User: The target is an AraC effector-binding domain-containing protein from Enterococcus: MQIEQILKPEQWVVSMSTHISYEHLPKYIGTAFAELSAYIQKNEAQLVGTPYISYLNLDESGQAKDELQHVEIGFPVERLLPSTARFQAYQQPAYHAVRTVFIGDYEVLTEPYQELLQAIKELNGIFAQRSYEYFLTDSSIPLEQQETMIELAYMPKERSTILE

The starting design is a 74-residue minibinder: GVLNREEVRDLTEVFFGALQLTDPEEIEDATEAVWGKVQESRGKSSAAEINRLAEKLLIASAWRAHERAEAARQ

Backbone model:
């Protein structure tokens, strides 16, 4: 598995977020995608990147800390849009990440998460408790060949001078 | 429960329509492809996992169709 270190630049996004159980997440993702797309179209803004699913407040093992997952669904857009009660439009700050393209069934992401967490440790970084997932392949591709880009955000640990 | 075929088609129409993709043949092709993946996953995965797969595939399919349409306009 090839792992990259990256610096993601700041970007404007429009998003929806919630705390939701794993069972109910699929319908929420679908609803969010449709509502966000309609909102962006209503504002006549241009989509500028692949929509993402981000999991927030993950523990050190890359898992939700409790029964409800903190999830954000978002679209990169060309400019800052107005926020509403339902849609949070903001400039996503720049962040350091380790990323990989996992080839395989979407349902089996434990291994790539563990490898990315290990890479953060090897870089002497601090996991920022947030992931981003991007779906690179459509339904025409066999399940075993599906590609998912996974990013784990991290904070670089500055080196300190040890005084004797 | 696992999404049935009609539910997959309805979701496909919603996702493609949200990106102004209304070609019935594109929608039908994406529906059939996602439905095939749902059927392939039965007996291997939980209902929640299968439905999550279907949603992810539909998002990816709609987004890639959107990209193709944008490229054609340029």
């Amino acid at each position: 598995m090839q792992i990259e270190q990256i610096l993601k630049p700041e970007q404007w996004v429009v998003s929806m977020s919630t705390h939701i159980s794993y069972e109910h997440l699929p319908k929420y993702i679908g609803t969010a995608f449709a509502e966000l797309s309609a909102y962006i179209q209503k504002n006549e803004a241009q989509l500028v990147g692949t929509p993402y699913i981000s999991y927030l407040n993950l523990d050190e093992s890359g898992q939700a800390k409790d029964e409800l997952q903190h999830v954000e669904i978002g679209f990169p857009v060309e400019r800052l849009l107005p926020s509403t009660a339902r849609f949070q439009a903001y400039q996503q700050p720049a962040y350091h990440a380790v990323r990989t393209v996992f080839i395989g069934d979407y349902e089996v992401l434990t291994e790539p998460y563990q490898e990315l967490l290990q890479a953060i440790k090897e870089l002497n970084g601090i996991f920022a408790q947030r992931s981003y997932e991007y779906f690179l392949t459509d339904s025409s591709i066999p399940l075993e060949q599906q590609e998912t880009m996974i990013e784990l955000a991290y904070m670089p640990k500055e080196r300190s001078t040890i005084l004797e | 429960g696992v999404l049935n075929r009609e539910e997959v088609r309805d979701l496909t129409e919603v996702f493609f329509g949200a990106l102004q993709l209304t070609d019935p043949e594109e929608i039908e092709d994406a529906t059939e492809a996602v439905w095939g993946k749902v059927q392939e996953s039965r007996g291997k995965s939980s209902a929640a996992e299968i439905n999550r797969l279907a949603e992810k595939l539909l998002i990816a399919s709609a987004w890639r169709a959107h990209e193709r349409a944008e490229a054609a306009r340029q």

How does it sit?

Model: Its third helix runs across target Y22, P26, F33, Y106 and F135. Helix 1 meets the target helix around F33, and helix 2 meets the target loop from S139 to L143. All structures and binding outcomes here are predictions, with no measurements behind them.

User: The first candidate changes helix 3: K to I at position 56, S to K at 61 and R to L at 64. K56 pairs with target E133, S61 hydrogen-bonds to target S139, and R64 touches target D138. Is it a predicted improvement?

Model: No, a large step backward. No reliable pose emerges, though losing the salt bridge and hydrogen bonds may contribute.

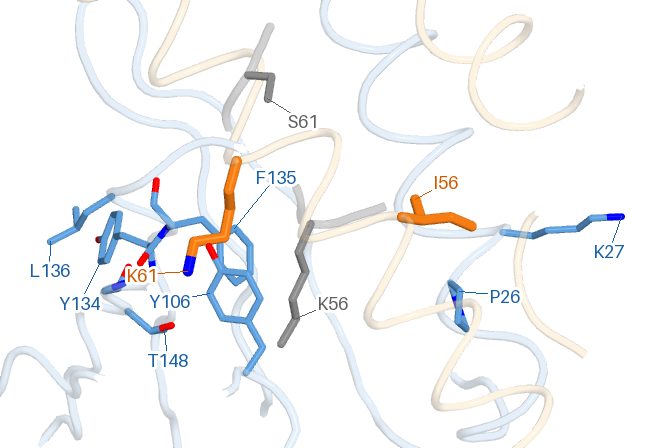
K to I at 56 and S to K at 61, overlaid on the parent's pose near target Y106 and F135, with old side chains gray, new ones orange and target residues blue. Only one of the repeated predictions is pictured each time, with dashes for its possible hydrogen bonds; the text goes by what most predictions agree on, which may be fewer bonds.

User: Will A to T at position 48, K to R at 56 and A to V at 60 strengthen binding? The alanines touch target Y22 and F135 respectively, and K56 lies against target Y106 and F135.

Model: No, predicted binding weakens. The pose is uncertain, but the larger side chains may fit poorly.

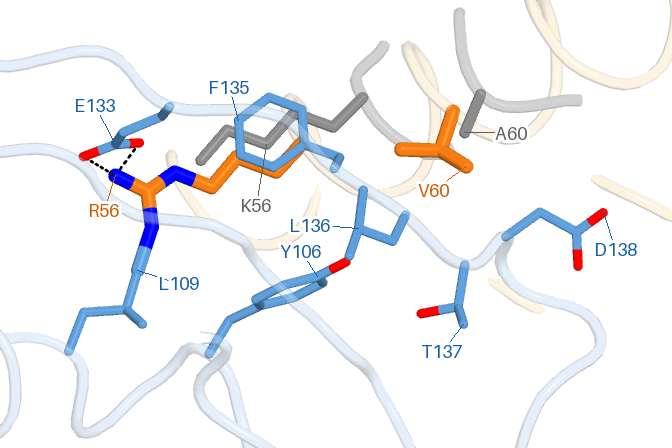
K to R at 56 and A to V at 60, near target Y106, E133 and F135.

User: What happens with E to Q at position 49, I to M at 59 and R to L at 64? The originals touch target Y22 and E107, F33, and D138, respectively.

Model: Predicted binding improves greatly, making this the parent, the design that later mutations build on. Q49 meets target E107 without a like charge, M59 reaches target P51, I53 and F135 as well as F33, and L64 adds target T137. Less repulsion and fuller hydrophobic packing are plausible reasons, though no mutation is isolated.

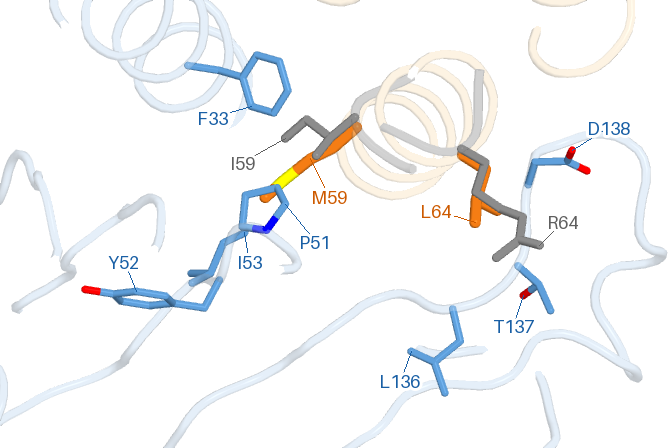
I to M at 59 and R to L at 64, near target F33, I53 and T137.

User: Where does A to N at position 33 stand against this parent? A33, in helix 2, touches target S139.

Model: Ahead in predicted binding, so it becomes the parent. N33 also reaches target S140, while binder K37 gains a hydrogen bond to the backbone of target I141. A longer polar side chain probably suits these loop serines.

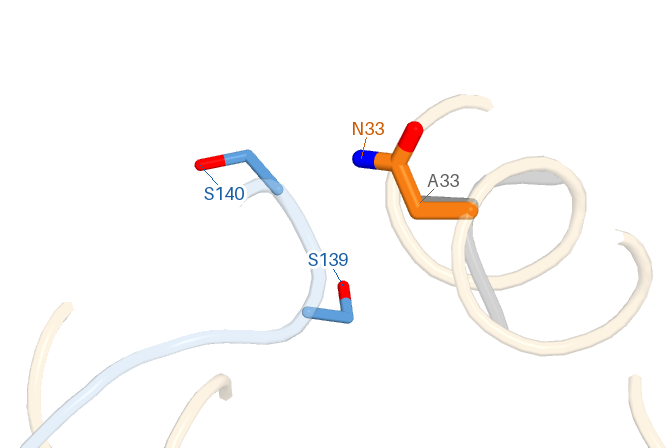
A to N at 33, beside target S139 and S140.

User: If the parent acquires M to Y at position 59, which way does binding move? M59 rests against target F33, P51 and I53.

Model: Sharply downward, the prediction says. Y59 touches target I29, F33, I53 and F135 but not P51. This hydrophobic patch may accommodate flexible methionine better than a rigid ring with a hydroxyl.

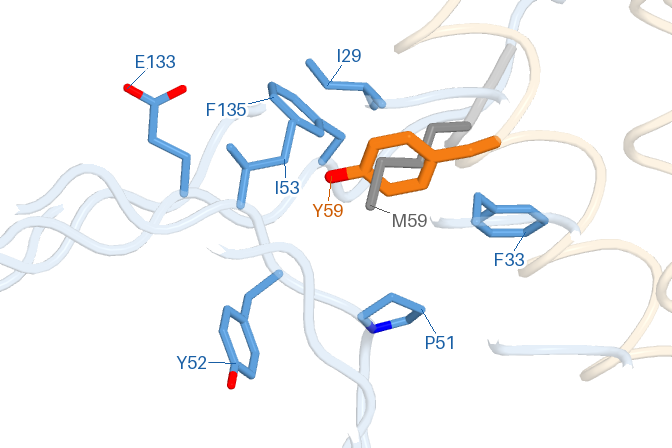
M to Y at 59, among target I29, F33, I53 and F135.

User: Is Q to M at position 49, E to W at 55 and S to L at 61 a predicted improvement? Q49 grazes target Y22 and E107, E55 touches target P26 and I29, and S61 bonds to target S139.

Model: No, a major setback, with no dependable pose. Leucine cannot make serine's side-chain hydrogen bonds, which may be part of the cost.

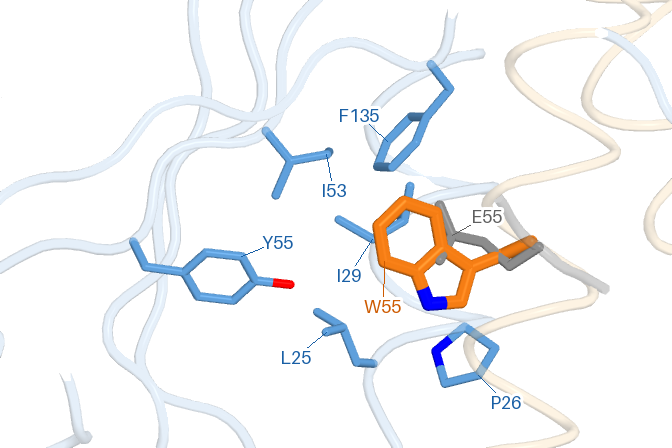
E to W at 55, near target P26 and I29.

User: Will R to D at position 52 let the binder engage more strongly? R52, in helix 3, touches target Y22, L25, P26 and E107 and hydrogen-bonds to target Y55.

Model: No, far less strongly in the prediction. Its placement is unresolved, but a short acid would plausibly cover the nonpolar residues poorly and repel target E107.

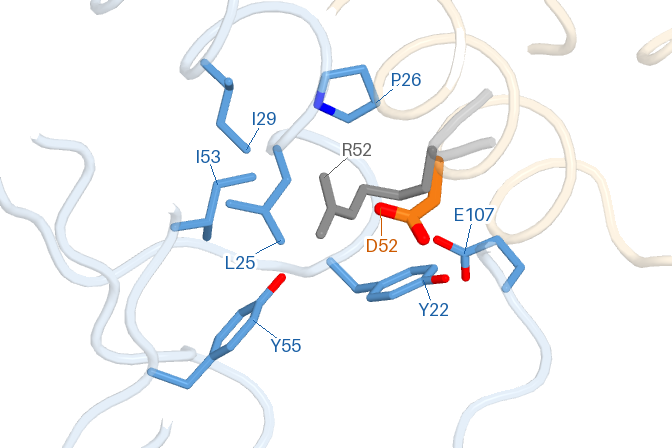
R to D at 52, overlaid on the parent's pose near target Y22, Y55 and E107.

User: What happens with R to L at position 52, E to Y at 55 and A to G at 60? R52 and E55 both touch target P26, and A60 meets target F135.

Model: Predicted binding stays level, and the parent is kept. L52 still covers target Y22, L25 and P26, binder Y55 touches target P26, K27 and G30, and G60 only brushes the target. Nonpolar packing may suffice at 52, although gains and losses could cancel.

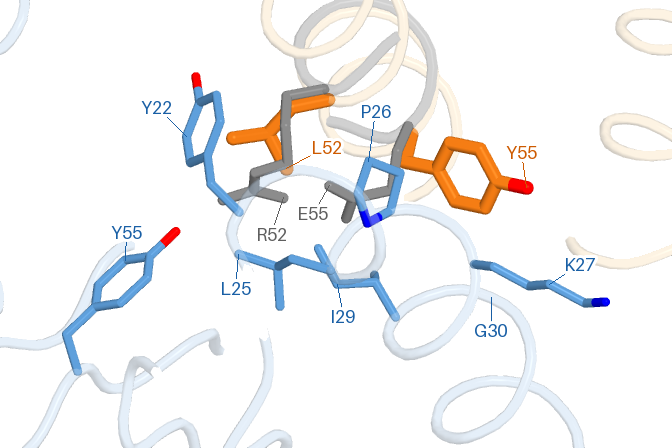
R to L at 52 and E to Y at 55, near target Y22, P26 and K27.

User: Where does K to N at position 37, Q to K at 49 and L to H at 64 stand? K37 bonds to the backbone of target S139 and I141, Q49 grazes target E107, and L64 touches target T137 and D138.

Model: Level with the parent, as computed. N37 loses those bonds, K49 touches target E107, and H64 bonds to the backbone of target L136, perhaps compensating.

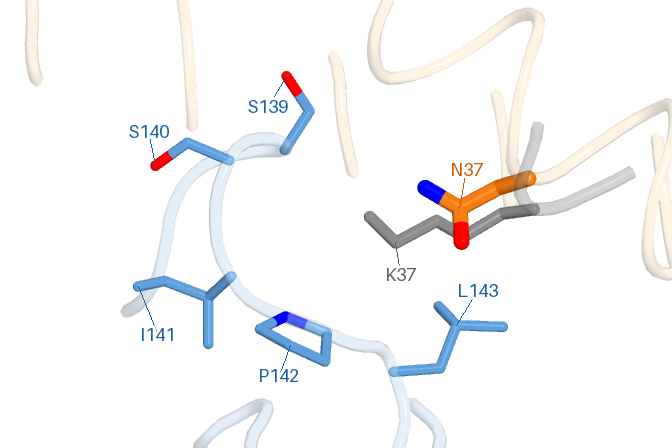
K to N at 37, beside target S139 to L143.

User: With S to K at position 41 and R to L at 52, which way does binding move? S41, in helix 2, skims target L143, while R52 lies on target Y22, L25 and P26 and bonds to target Y55.

Model: Upward in the prediction, and this becomes the parent. K41 forms salt bridges with target D105 and E107, while L52 keeps the nonpolar contacts without the hydrogen bond. Matching that acidic loop probably helps, but the gain belongs to the pair.

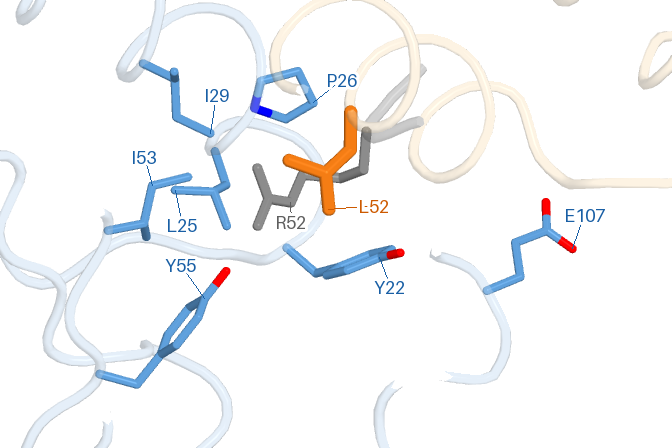
R to L at 52, near target Y22, L25 and P26.

User: Is N to H at position 33 a predicted improvement? N33 touches target S139 and S140.

Model: No, roughly equal. H33 meets the same serines, so either polar side chain seems adequate.

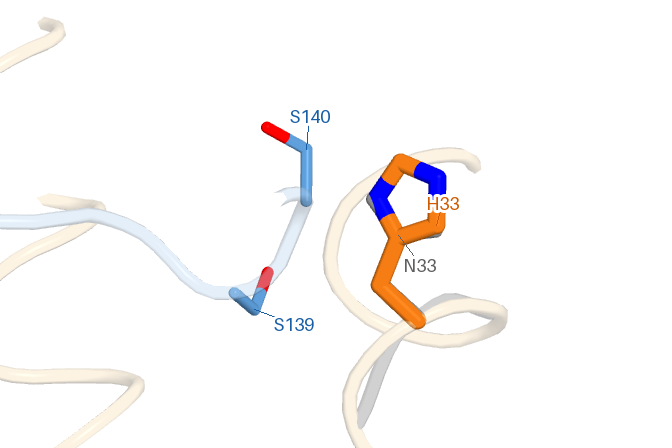
N to H at 33, beside target S139 and S140.

User: Will A to E at position 30, A to P at 60 and S to Q at 61 strengthen binding? A30, in helix 2, grazes target S139, A60 touches target F135, and S61 bonds twice to target S139.

Model: No, modelled binding is weaker. E30 bonds to target S139 and P60 still meets target F135, but Q61 loses both bonds. That loss, or proline straining helix 3, could be responsible.

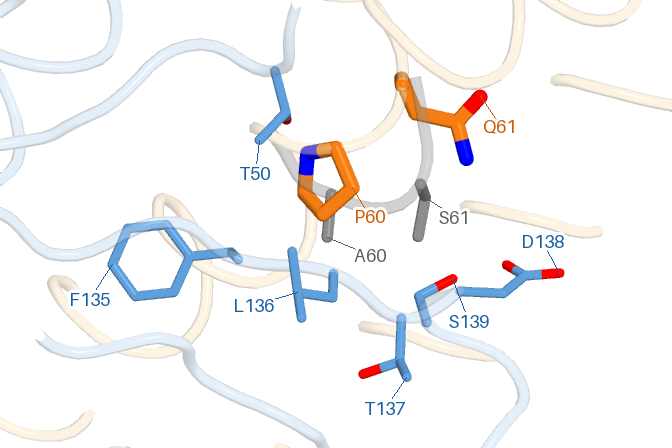
A to P at 60 and S to Q at 61, near target F135, D138 and S139.

User: What happens with F to Y at position 15? F15, in helix 1, rests on target G30 and F33.

Model: Binding is expected to stay level. Y15 keeps both contacts and bonds to the backbone of target G30, which may only repay the cost of taking its hydroxyl out of water.

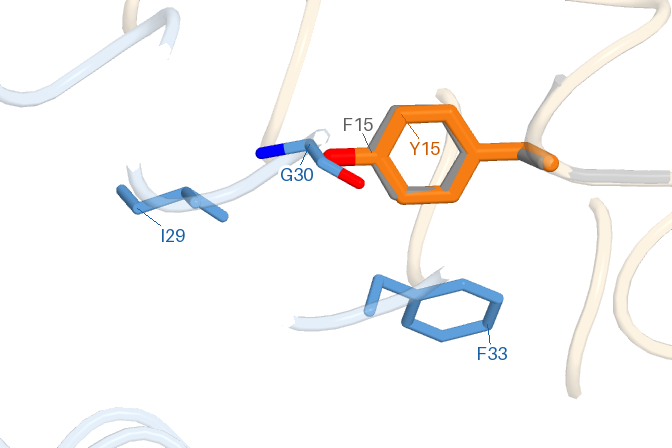
F to Y at 15, near target G30 and F33.

User: Where does H to W at position 66 stand? H66, late in helix 3, just reaches target L47.

Model: Level with the parent in predicted binding. W66 lies more fully against target L47, but this contact seems to matter little.

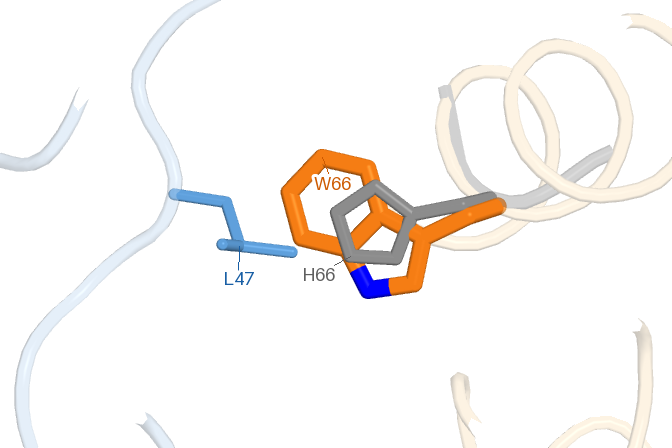
H to W at 66, beside target L47.

User: If that lightly touching histidine changes instead from H to Y at position 66, which way does binding move?

Model: Predicted binding stays flat. Y66 touches target L47 and hydrogen-bonds to target Q46, again suggesting a tolerant position.

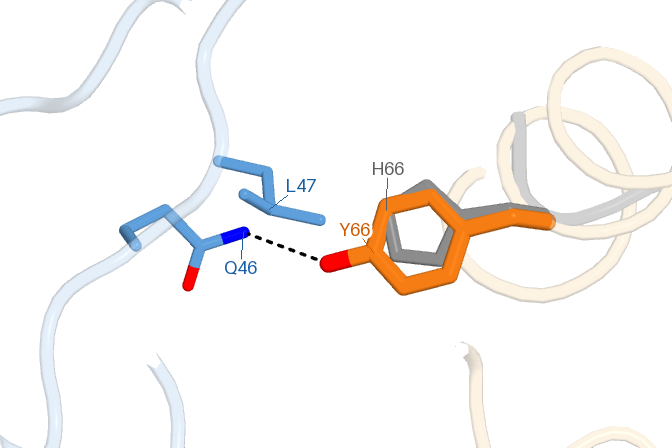
H to Y at 66, beside target Q46 and L47.

User: Is L to M at position 53 with E to Q at 55 a predicted improvement? L53 touches target Y106 and L143, and E55 meets target P26, I29 and G30.

Model: No, about equal. Those contacts persist, and Q55 adds a bond to the backbone of target P26. Binder K56 loses its salt bridge, so small effects may offset each other.

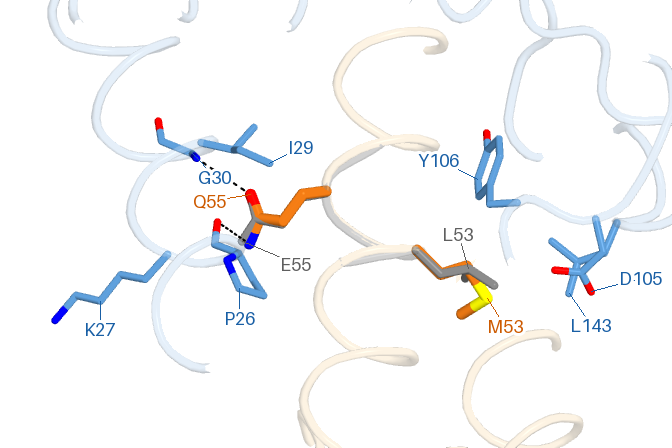
L to M at 53 and E to Q at 55, near target P26, Y106 and L143.

User: Will K to H at position 37, Q to S at 49 and A to S at 60 tighten binding? K37 bonds to target S139 and I141, Q49 touches target Y22 and E107, and A60 meets target F135.

Model: No, predicted strength is about the same. H37 preserves the backbone bonds, S49 bonds to target Y22 and E107, and S60 bonds to the backbone of target T137. The contacts do not explain why nothing is gained.

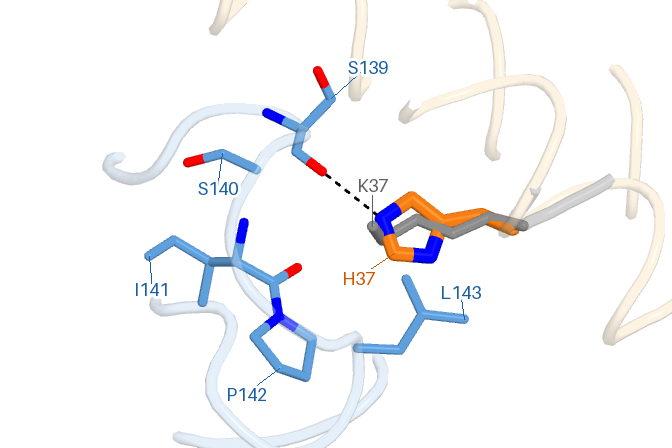
K to H at 37, beside target S139, I141 and L143.

User: What happens with L to H at position 19 and K to L at 56? L19, in helix 1, touches target F33, while K56 lies along target I53, Y106 and F135 and pairs with target E133.

Model: Predicted binding deteriorates greatly, leaving no trustworthy pose. Added polarity beside target F33, the missing lysine charge, or both could explain it.

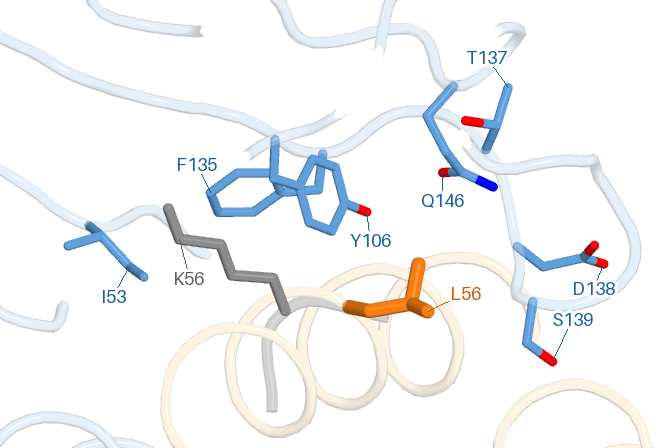
K to L at 56, overlaid on the parent's pose near target I53, Y106 and F135.

User: Which design is best overall?

Model: The current parent, predicted to bind far better than the start, with a confidently modelled interface. It carries N33, K41, Q49, L52, M59 and L64: GVLNREEVRDLTEVFFGALQLTDPEEIEDATENVWGKVQEKRGKSSAAQINLLAEKLLMASAWLAHERAEAARQ

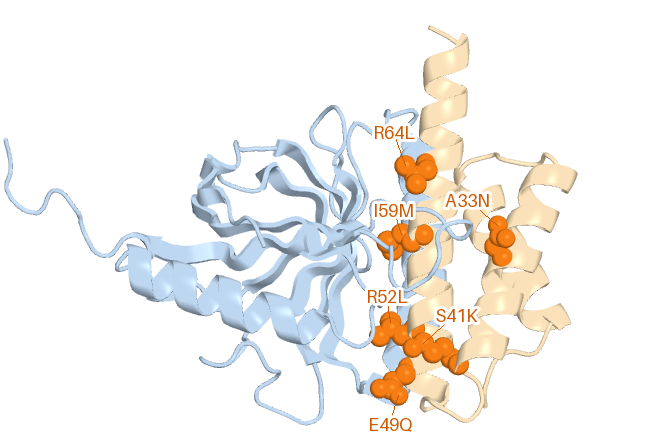
The final complex, with the target pale blue, the binder pale orange and side chains that differ from the start as orange spheres.

User: What does this target want from a binder?

Model: The predictions favor hydrophobic packing from helix 3, with flexible M59 against target F33, I53 and F135, and L52 against target Y22, L25 and P26. Around that they favor polar partners: asparagine or histidine at 33 and serine at 61 by target S139, K56 by target E133, and K41 with a neutral residue at 49 by the acidic loop at target D105 and E107. Support for L52, K41, K56, S61 and position 49 comes from combined mutations, so their individual value is inferred.

They disfavor tyrosine at 59 and aspartate at 52, and every candidate replacing K56 or S61 falls behind, including the one with proline at 60. Extra hydrogen bonds at 15 or 66 bring no predicted benefit.